We start with a nanobody, a single-domain antibody fragment, posed against a TrbM/KikA/MpfK family conjugal transfer protein from Paraburkholderia. Proteins of this kind serve conjugation, the transfer of DNA between bacteria. The stretch used here may be one domain of the full protein.

Target sequence: MKKVIATLVIAASGFVIDTSAHASDACETIICLAGLLQGSGGGSECDSAVAEYFDIVPTRHGHPDLSAMPKQRLAFLNQCSSDVGTWKTDINNAYGQTY

Starting design: QVQLVESGGGSVQPGESLRLSCQASGRVSSPIKMAWYRQAPGKQRELVARIKSSGGTSYGDSAWGRFTISRDNTRNTVYLQMTSLNVEDTAVYYCNGLIRSDDEGPGIQPYWGRGTQVTVSS

Predicted complex (target, then binder):
């Protein structure tokens, strides 16, 4: 266990964190939004991950496209390859058209 | 409860500039994002500009290159600097914020200001 912690510190160096940001961002977004749905919401550490989901606001002829918005948001959540049960659909049902 | 209050609207001539302000009042949690929308008579509401909590911005086609959204974190205020105004910019401009609320539903909801009129005429 102590050797695993030391290995994670080396593997989790600042450069490694930057290179995994895209896939990690979608998984972090799911964790943060699931917490928000459960009434706990993360602190400031969740602000950017939550904002990334809600910043997906496609427009059609200048107007928010409420058909495309949940589809594109779900595609973003699907970048997380981890098994997160029903959280992708639960989040997207709750927030998919919120802008 | 959070309220968004727009100001700075008015009547101007084509080619002139205006600066709109939107101040959040009440018990504000950090906003997830802020935006400006507008609605001209007989048209649907359209996106003008938005700004994320991180500071990243994006613009609707009608605003690109002429309008600038900015935020003053110390005053809970978002601005829209409008330059090179033309008659087609005549509309009611609405401030929009997506803000966490502890008192309602899933914990995030949209807030809308009542709007400020911008009229461009010669």
């Amino acid at each position: 266990m102590k050797k695993v912690i030391a290995t994670l510190v080396i593997a989790a160096s600042g450069f490694v964190i930057d290179t995994s940001a895209h896939a990690s961002d979608a998984c972090e977004t799911i964790i943060c939004l699931a917490g928000l749905l459960q009434g706990s919401g993360g602190g400031s550490e969740c602000d950017s991950a939550v904002a990334e989901y809600f910043d997906i606001v496609p427009t059609r002829h200048g107007h928010p496209d409420l058909s495309a918005m949940p589809k594109q948001r779900l595609a973003f959540l699907n970048q997380c390859s981890s098994d997160v049960g029903t959280w992708k659909t639960d989040i997207n049902n709750a927030y998919g058209q919120t802008y | 409860q959070v309220q968004l209050v727009e100001s700075g609207g008015g009547s101007v001539q084509p080619g002139e500039s205006l600066r709109l302000s939107c101040q959040a009042s009440g018990r504000v949690s950090s906003p997830i994002k802020m935006a400006w929308y507008r609605q001209a008579p007989g048209k649907q509401r359209e996106l003008v500009a938005r700004i994320k909590s991180s500071g990243g911005t994006s613009y609707g086609d009608s605003a690109w290159g002429r309008f600038t959204i900015s935020r003053d974190n110390t005053r809970n205020t978002v601005y829209l600097q409008m330059t090179s105004l033309n008659v087609e910019d005549t509309a009611v401009y609405y401030c929009n914020g997506l803000i966490r609320s502890d008192d309602e539903g899933p914990g995030i909801q949209p807030y809308w200001g009542r709007g400020t009129q911008v009229t461009v005429s010669s």

Residues are numbered sequentially along each chain, not by an antibody scheme. Poses and outcomes alike are computed, not measured: the effect of each mutation is inferred from how a structure prediction model rates the interface.

In the starting pose, the binder reaches a target helix with all three of its variable loops. In CDR1, I32 packs against A51 and the side chain of K33 hydrogen-bonds to the backbone of F54. In CDR2, K52 forms a salt bridge with D55. In CDR3, L98 rests on F54, while I108 covers L36 and V50. The framework takes the neighbouring loops: Y37 touches P64 and Y99, W112 also meets Y99, Q44 and E46 lie against H63, and the backbones of R45 and L47 hydrogen-bond to H63 and G62.

We begin in CDR3 with L98->A. This design ranks far worse than the starting one. L98 packs on the target's F54, and with alanine the model finds no dependable placement for the residue. The likely reason is size: alanine offers much less greasy surface to an aromatic neighbour. The starting design remains the running best.

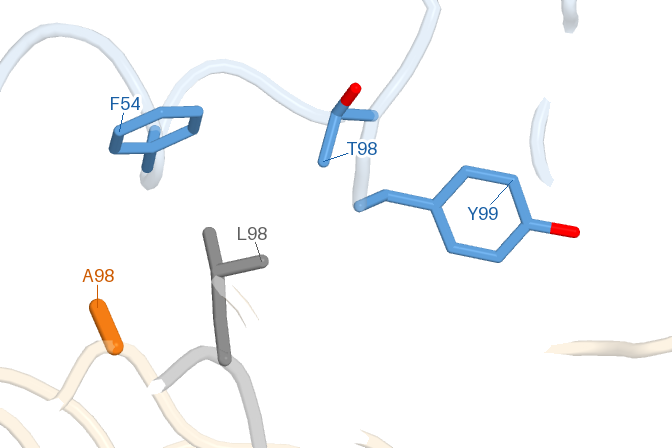
L98->A in close-up, with the old side chain in gray, the new one in orange and the target's F54, T98 and Y99 in blue. Each close-up shows one of several predicted models, with close polar atoms joined by dashes; the discussion ignores those that don't recur across predictions.

Next is CDR2, with K52->F. Predicted binding is reduced. Lysine packs on D55 and pairs with its negative charge; phenylalanine has no charge to offer, and its position is left uncertain. Losing that attraction plausibly explains the drop. We keep K52.

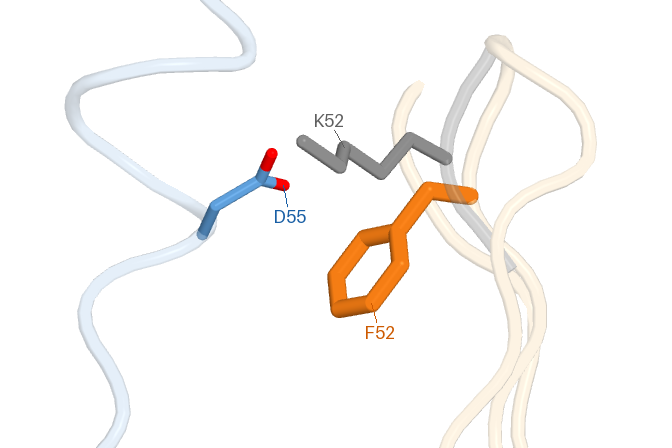
K52->F, shown beside the target's D55.

One residue along in CDR2 comes S53->R. This design ranks better, and becomes the running best. The serine has no steady contact with the target, and the arginine makes only a slight one, with D47. A positive charge near an acid should help, though so light a contact is thin evidence. Elsewhere, the side chain of W112 gains a hydrogen bond to the backbone of Y99.

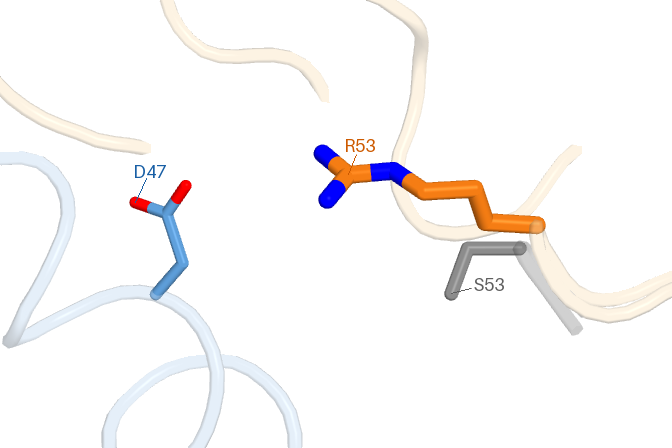
S53->R near the target's D47, with the old binder laid onto the new pose.

Back to CDR3, and L98->N. Predicted binding is reduced. In the running best, L98 packs on both A51 and F54. Asparagine gives up that packing for a hydrogen bond to D55. A polar side chain is probably a poor match for this greasy patch, and the new bond doesn't make up for it in the prediction. L98 stays.

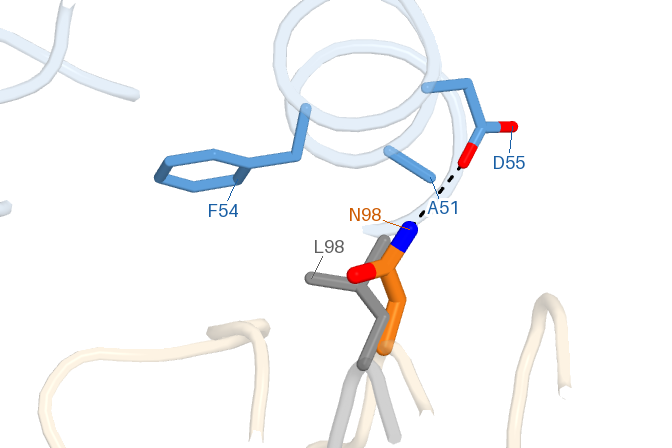
L98->N, with the target's A51, F54 and D55.

Two positions further along CDR3 is R100->M. This design ranks far worse. R100 does several jobs at once: its side chain hydrogen-bonds to the backbones of G42 and G43, it packs on G43, and it forms a salt bridge with D47. Methionine is long too, but uncharged and unable to replace those polar bonds, which probably explains why the model can't place it with confidence. We hold on to R100.

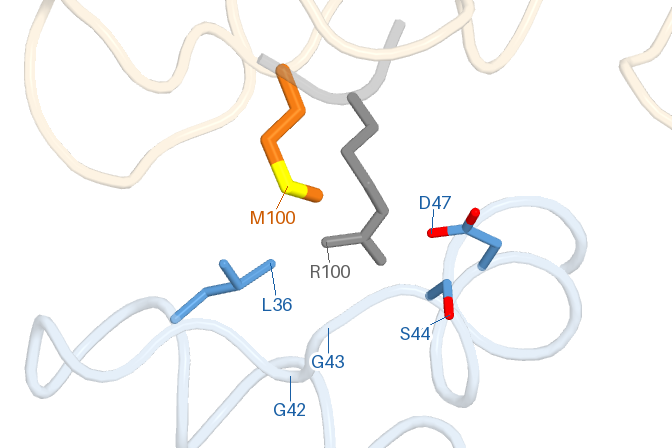
R100->M among the target's L36, G42, G43, S44 and D47.

We return to CDR2 with R53->Q. Predicted binding is greatly reduced. Arginine only grazes D47 here, and glutamine has no reliable position at all. Glutamine is polar but neutral, so the missing positive charge may matter. Still, such a slight contact doesn't account for so large a fall. The running best keeps R53.

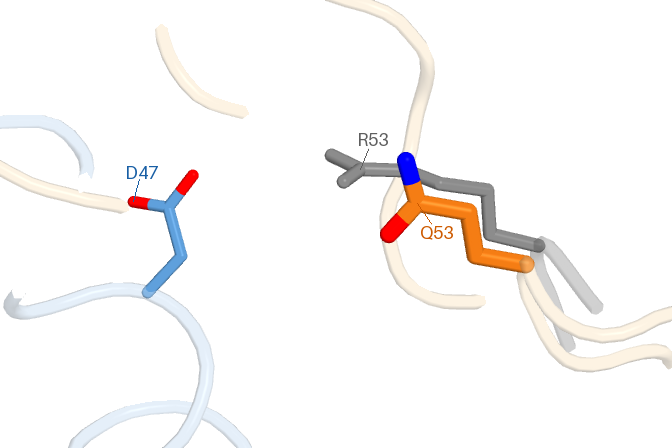
R53->Q near the target's D47, with the variant laid onto the earlier design's pose.

Position 52 gets another mutation, K52->Y. Predicted binding is reduced. In the running best, K52 has only a light contact with D55. Tyrosine packs on D47 and S48 instead, but the whole pose shifts: Y37 loses P64 and Y99, and Q44 loses H63. There are gains too, with K33 packing on A51, Y37 bonding to D55 and Q39 bonding to T59. The lost framework contacts may outweigh them. Lysine stays at 52.

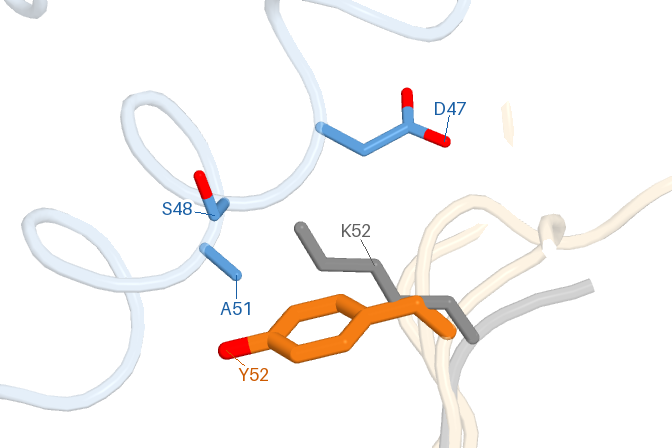
K52->Y by the target's D47, S48 and A51, with the old binder laid onto the new pose.

Now CDR1, with I32->R. This design ranks better and is the new running best. Isoleucine already packs on D47 in the previous pose; arginine keeps that contact and adds a hydrogen bond to S48. A positive, polar side chain plausibly suits an acid and a serine better than a greasy one does. In CDR3, R100 also comes to pack on D47, and P106 on L36.

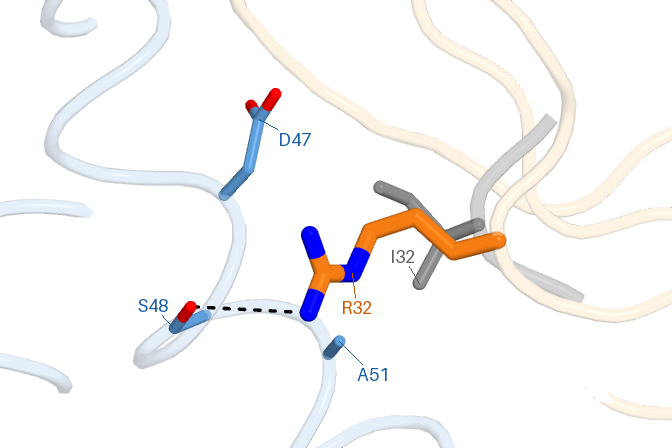
I32->R beside the target's D47, S48 and A51.

At the start of CDR3 we have N96->V. Predicted binding is greatly reduced. Yet both asparagine and valine make just a faint contact with Y99, so the contacts don't explain the result. Valine does lack asparagine's polar group, which may be part of the story. N96 is kept.

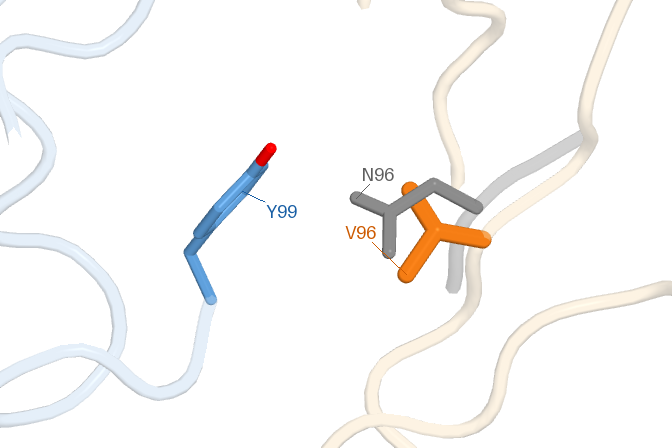
N96->V next to the target's Y99.

Near the far end of CDR3 is P110->Y. This design ranks far worse. Proline packs on F54, T98 and Y99; tyrosine ends up with no trustworthy placement. It is a much larger side chain, and the likely problem is room. P110 stays in the running best.

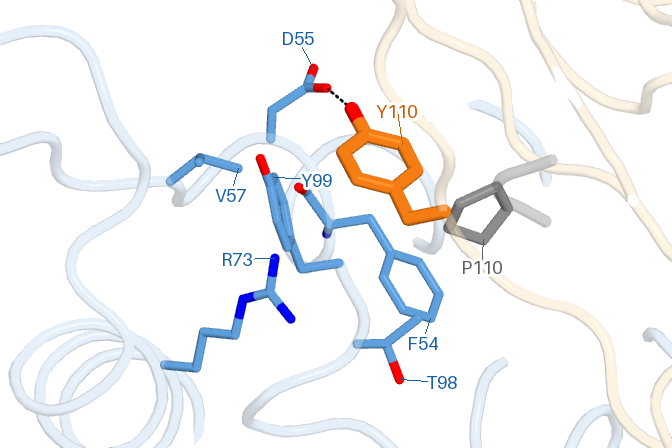
P110->Y, with the target's F54, D55, V57, R73, T98 and Y99.

Next, two mutations arrive together: K33->R in CDR1 + P106->S in CDR3. Predicted binding is improved, and the pair enters the running best. Arginine keeps lysine's salt bridge with D55, and its side chain also hydrogen-bonds to the backbone of F54. Meanwhile, position 106 trades its packing on L36 for a light touch on G41 and G42. The extra bond at 33 is a plausible source of the gain, but this design can't separate the two mutations.

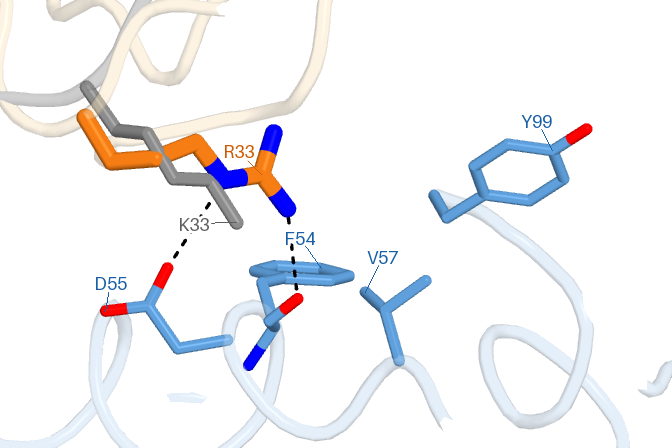
K33->R in close-up, with the target's F54, D55, V57 and Y99.

Position 110 comes up again, as P110->L. Predicted binding is reduced. Leucine packs on the same three residues as proline, F54, T98 and Y99, so the list of contacts doesn't explain the loss. Leucine is bulkier than proline, and a tight fit could be the cause. Proline stays.

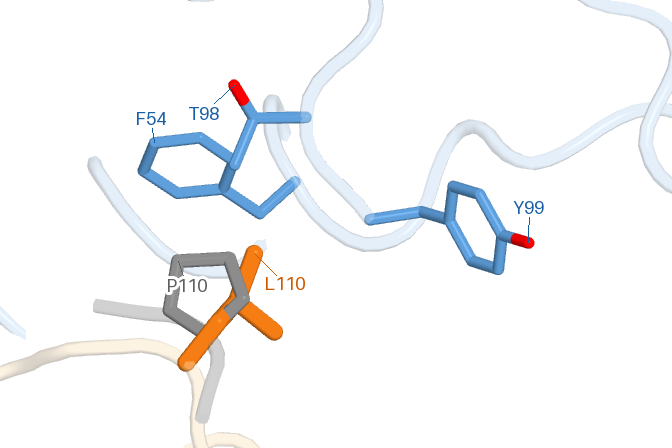
P110->L against the target's F54, T98 and Y99.

So does position 96, now as N96->F. This design ranks far worse. In the running best, the side chain of N96 hydrogen-bonds to the backbone of Y99. Phenylalanine can't make that bond with its side chain, and the model doesn't place it confidently. The missing polar group is the simplest explanation, and N96 remains.

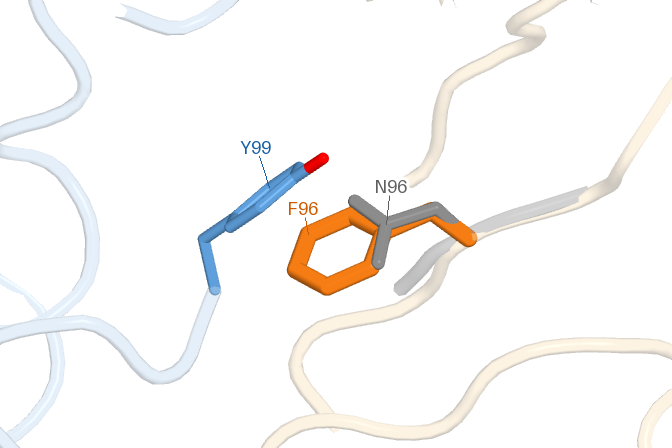
N96->F near the target's Y99, with the variant laid onto the earlier design's pose.

In CDR1, we look at R33->G. Predicted binding is reduced. R33 holds a salt bridge with D55 and a side-chain hydrogen bond to the backbone of F54. Glycine has no side chain, so both disappear and no steady contact replaces them. That loss fits the lower rank. R33 stays.

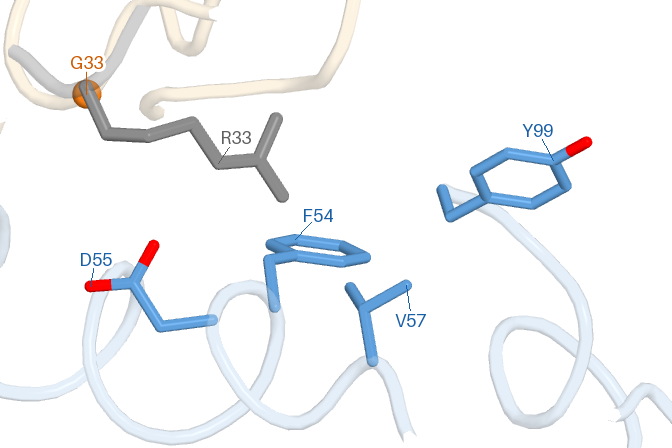
R33->G, with the target's F54, D55, V57 and Y99.

Another pair follows, both in CDR3: R100->N + G105->R. Predicted binding is reduced. N100 still reaches D47, by packing and a hydrogen bond, but the salt bridge is gone, as are the contacts with G42 and G43. R105 merely brushes G39 and G41, much as G105 brushes S40 and G41. R32 also stops packing on D47. Losing the charge at 100 is a likely factor, though the mutations aren't tested apart. Neither is kept.

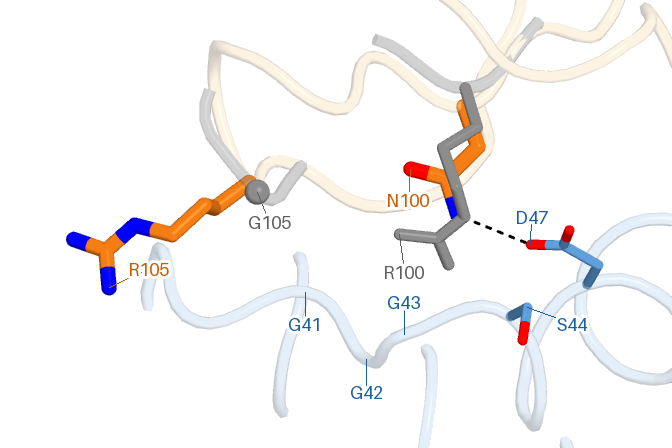
R100->N + G105->R around the target's G41, G42, G43, S44 and D47.

CDR3 also hosts G105->S + I108->L. Predicted binding is essentially unchanged, so the running best stands. S105 gains a backbone-to-backbone hydrogen bond with G41, and L108 adds A51 to the D47 and V50 that I108 already covers. Against that, R100 loses its hydrogen bonds to the backbones of G42 and G43. Gains and losses may simply cancel.

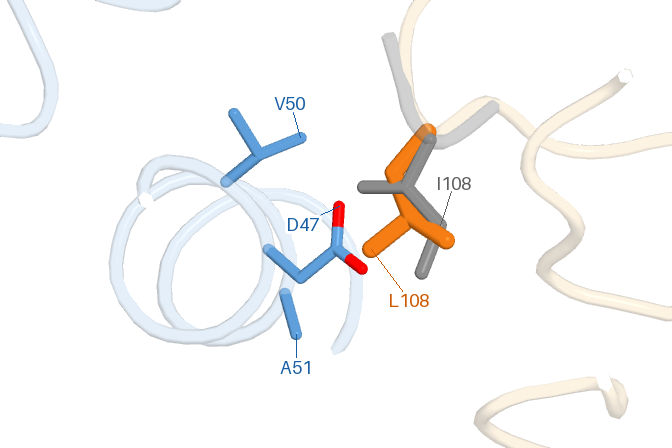
I108->L beside the target's D47, V50 and A51.

That leaves the design with I32->R + K33->R + S53->R + P106->S as the overall best, and it ranks far better than the starting design.

Final design: QVQLVESGGGSVQPGESLRLSCQASGRVSSPRRMAWYRQAPGKQRELVARIKRSGGTSYGDSAWGRFTISRDNTRNTVYLQMTSLNVEDTAVYYCNGLIRSDDEGSGIQPYWGRGTQVTVSS

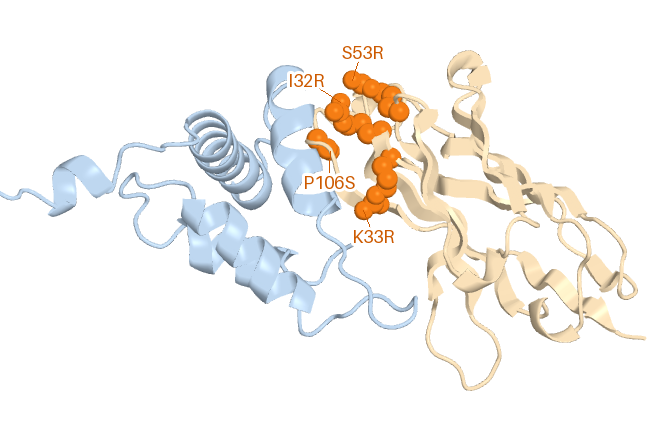
The whole final complex, with the target in pale blue, the binder in pale orange and the side chains that differ from the start as orange spheres.

So what does this target want from a binder? The predictions favor positive charge around its acidic helix. Arginine at 100 looks central, reaching D47 and the glycine loop, and the neutral replacements tried there rank worse, though one came with a second mutation. Arginine at 33 suits D55 and the backbone of F54; glycine there loses both, while the step from lysine to arginine was tested only alongside P106->S. Arginine at 32 suits D47 and S48. At 53, arginine outranks serine and glutamine, for reasons the slight contact leaves open. At 52, lysine is favored over the two aromatics tried.

Between those charges, the site wants a greasy side chain of good size at 98, against A51 and F54: neither small alanine nor polar asparagine serves. Position 108 seems to accept isoleucine or leucine, judging from a paired test. Near Y99, the predictions favor asparagine at 96 over greasy replacements, and compact proline at 110 over bulkier ones. The framework contacts with G62, H63, P64 and Y99 were never mutated directly, so keeping them is the cautious choice. Above all, avoid trading away a charge that faces D47 or D55, and don't assume that a new contact pays for the ones it displaces.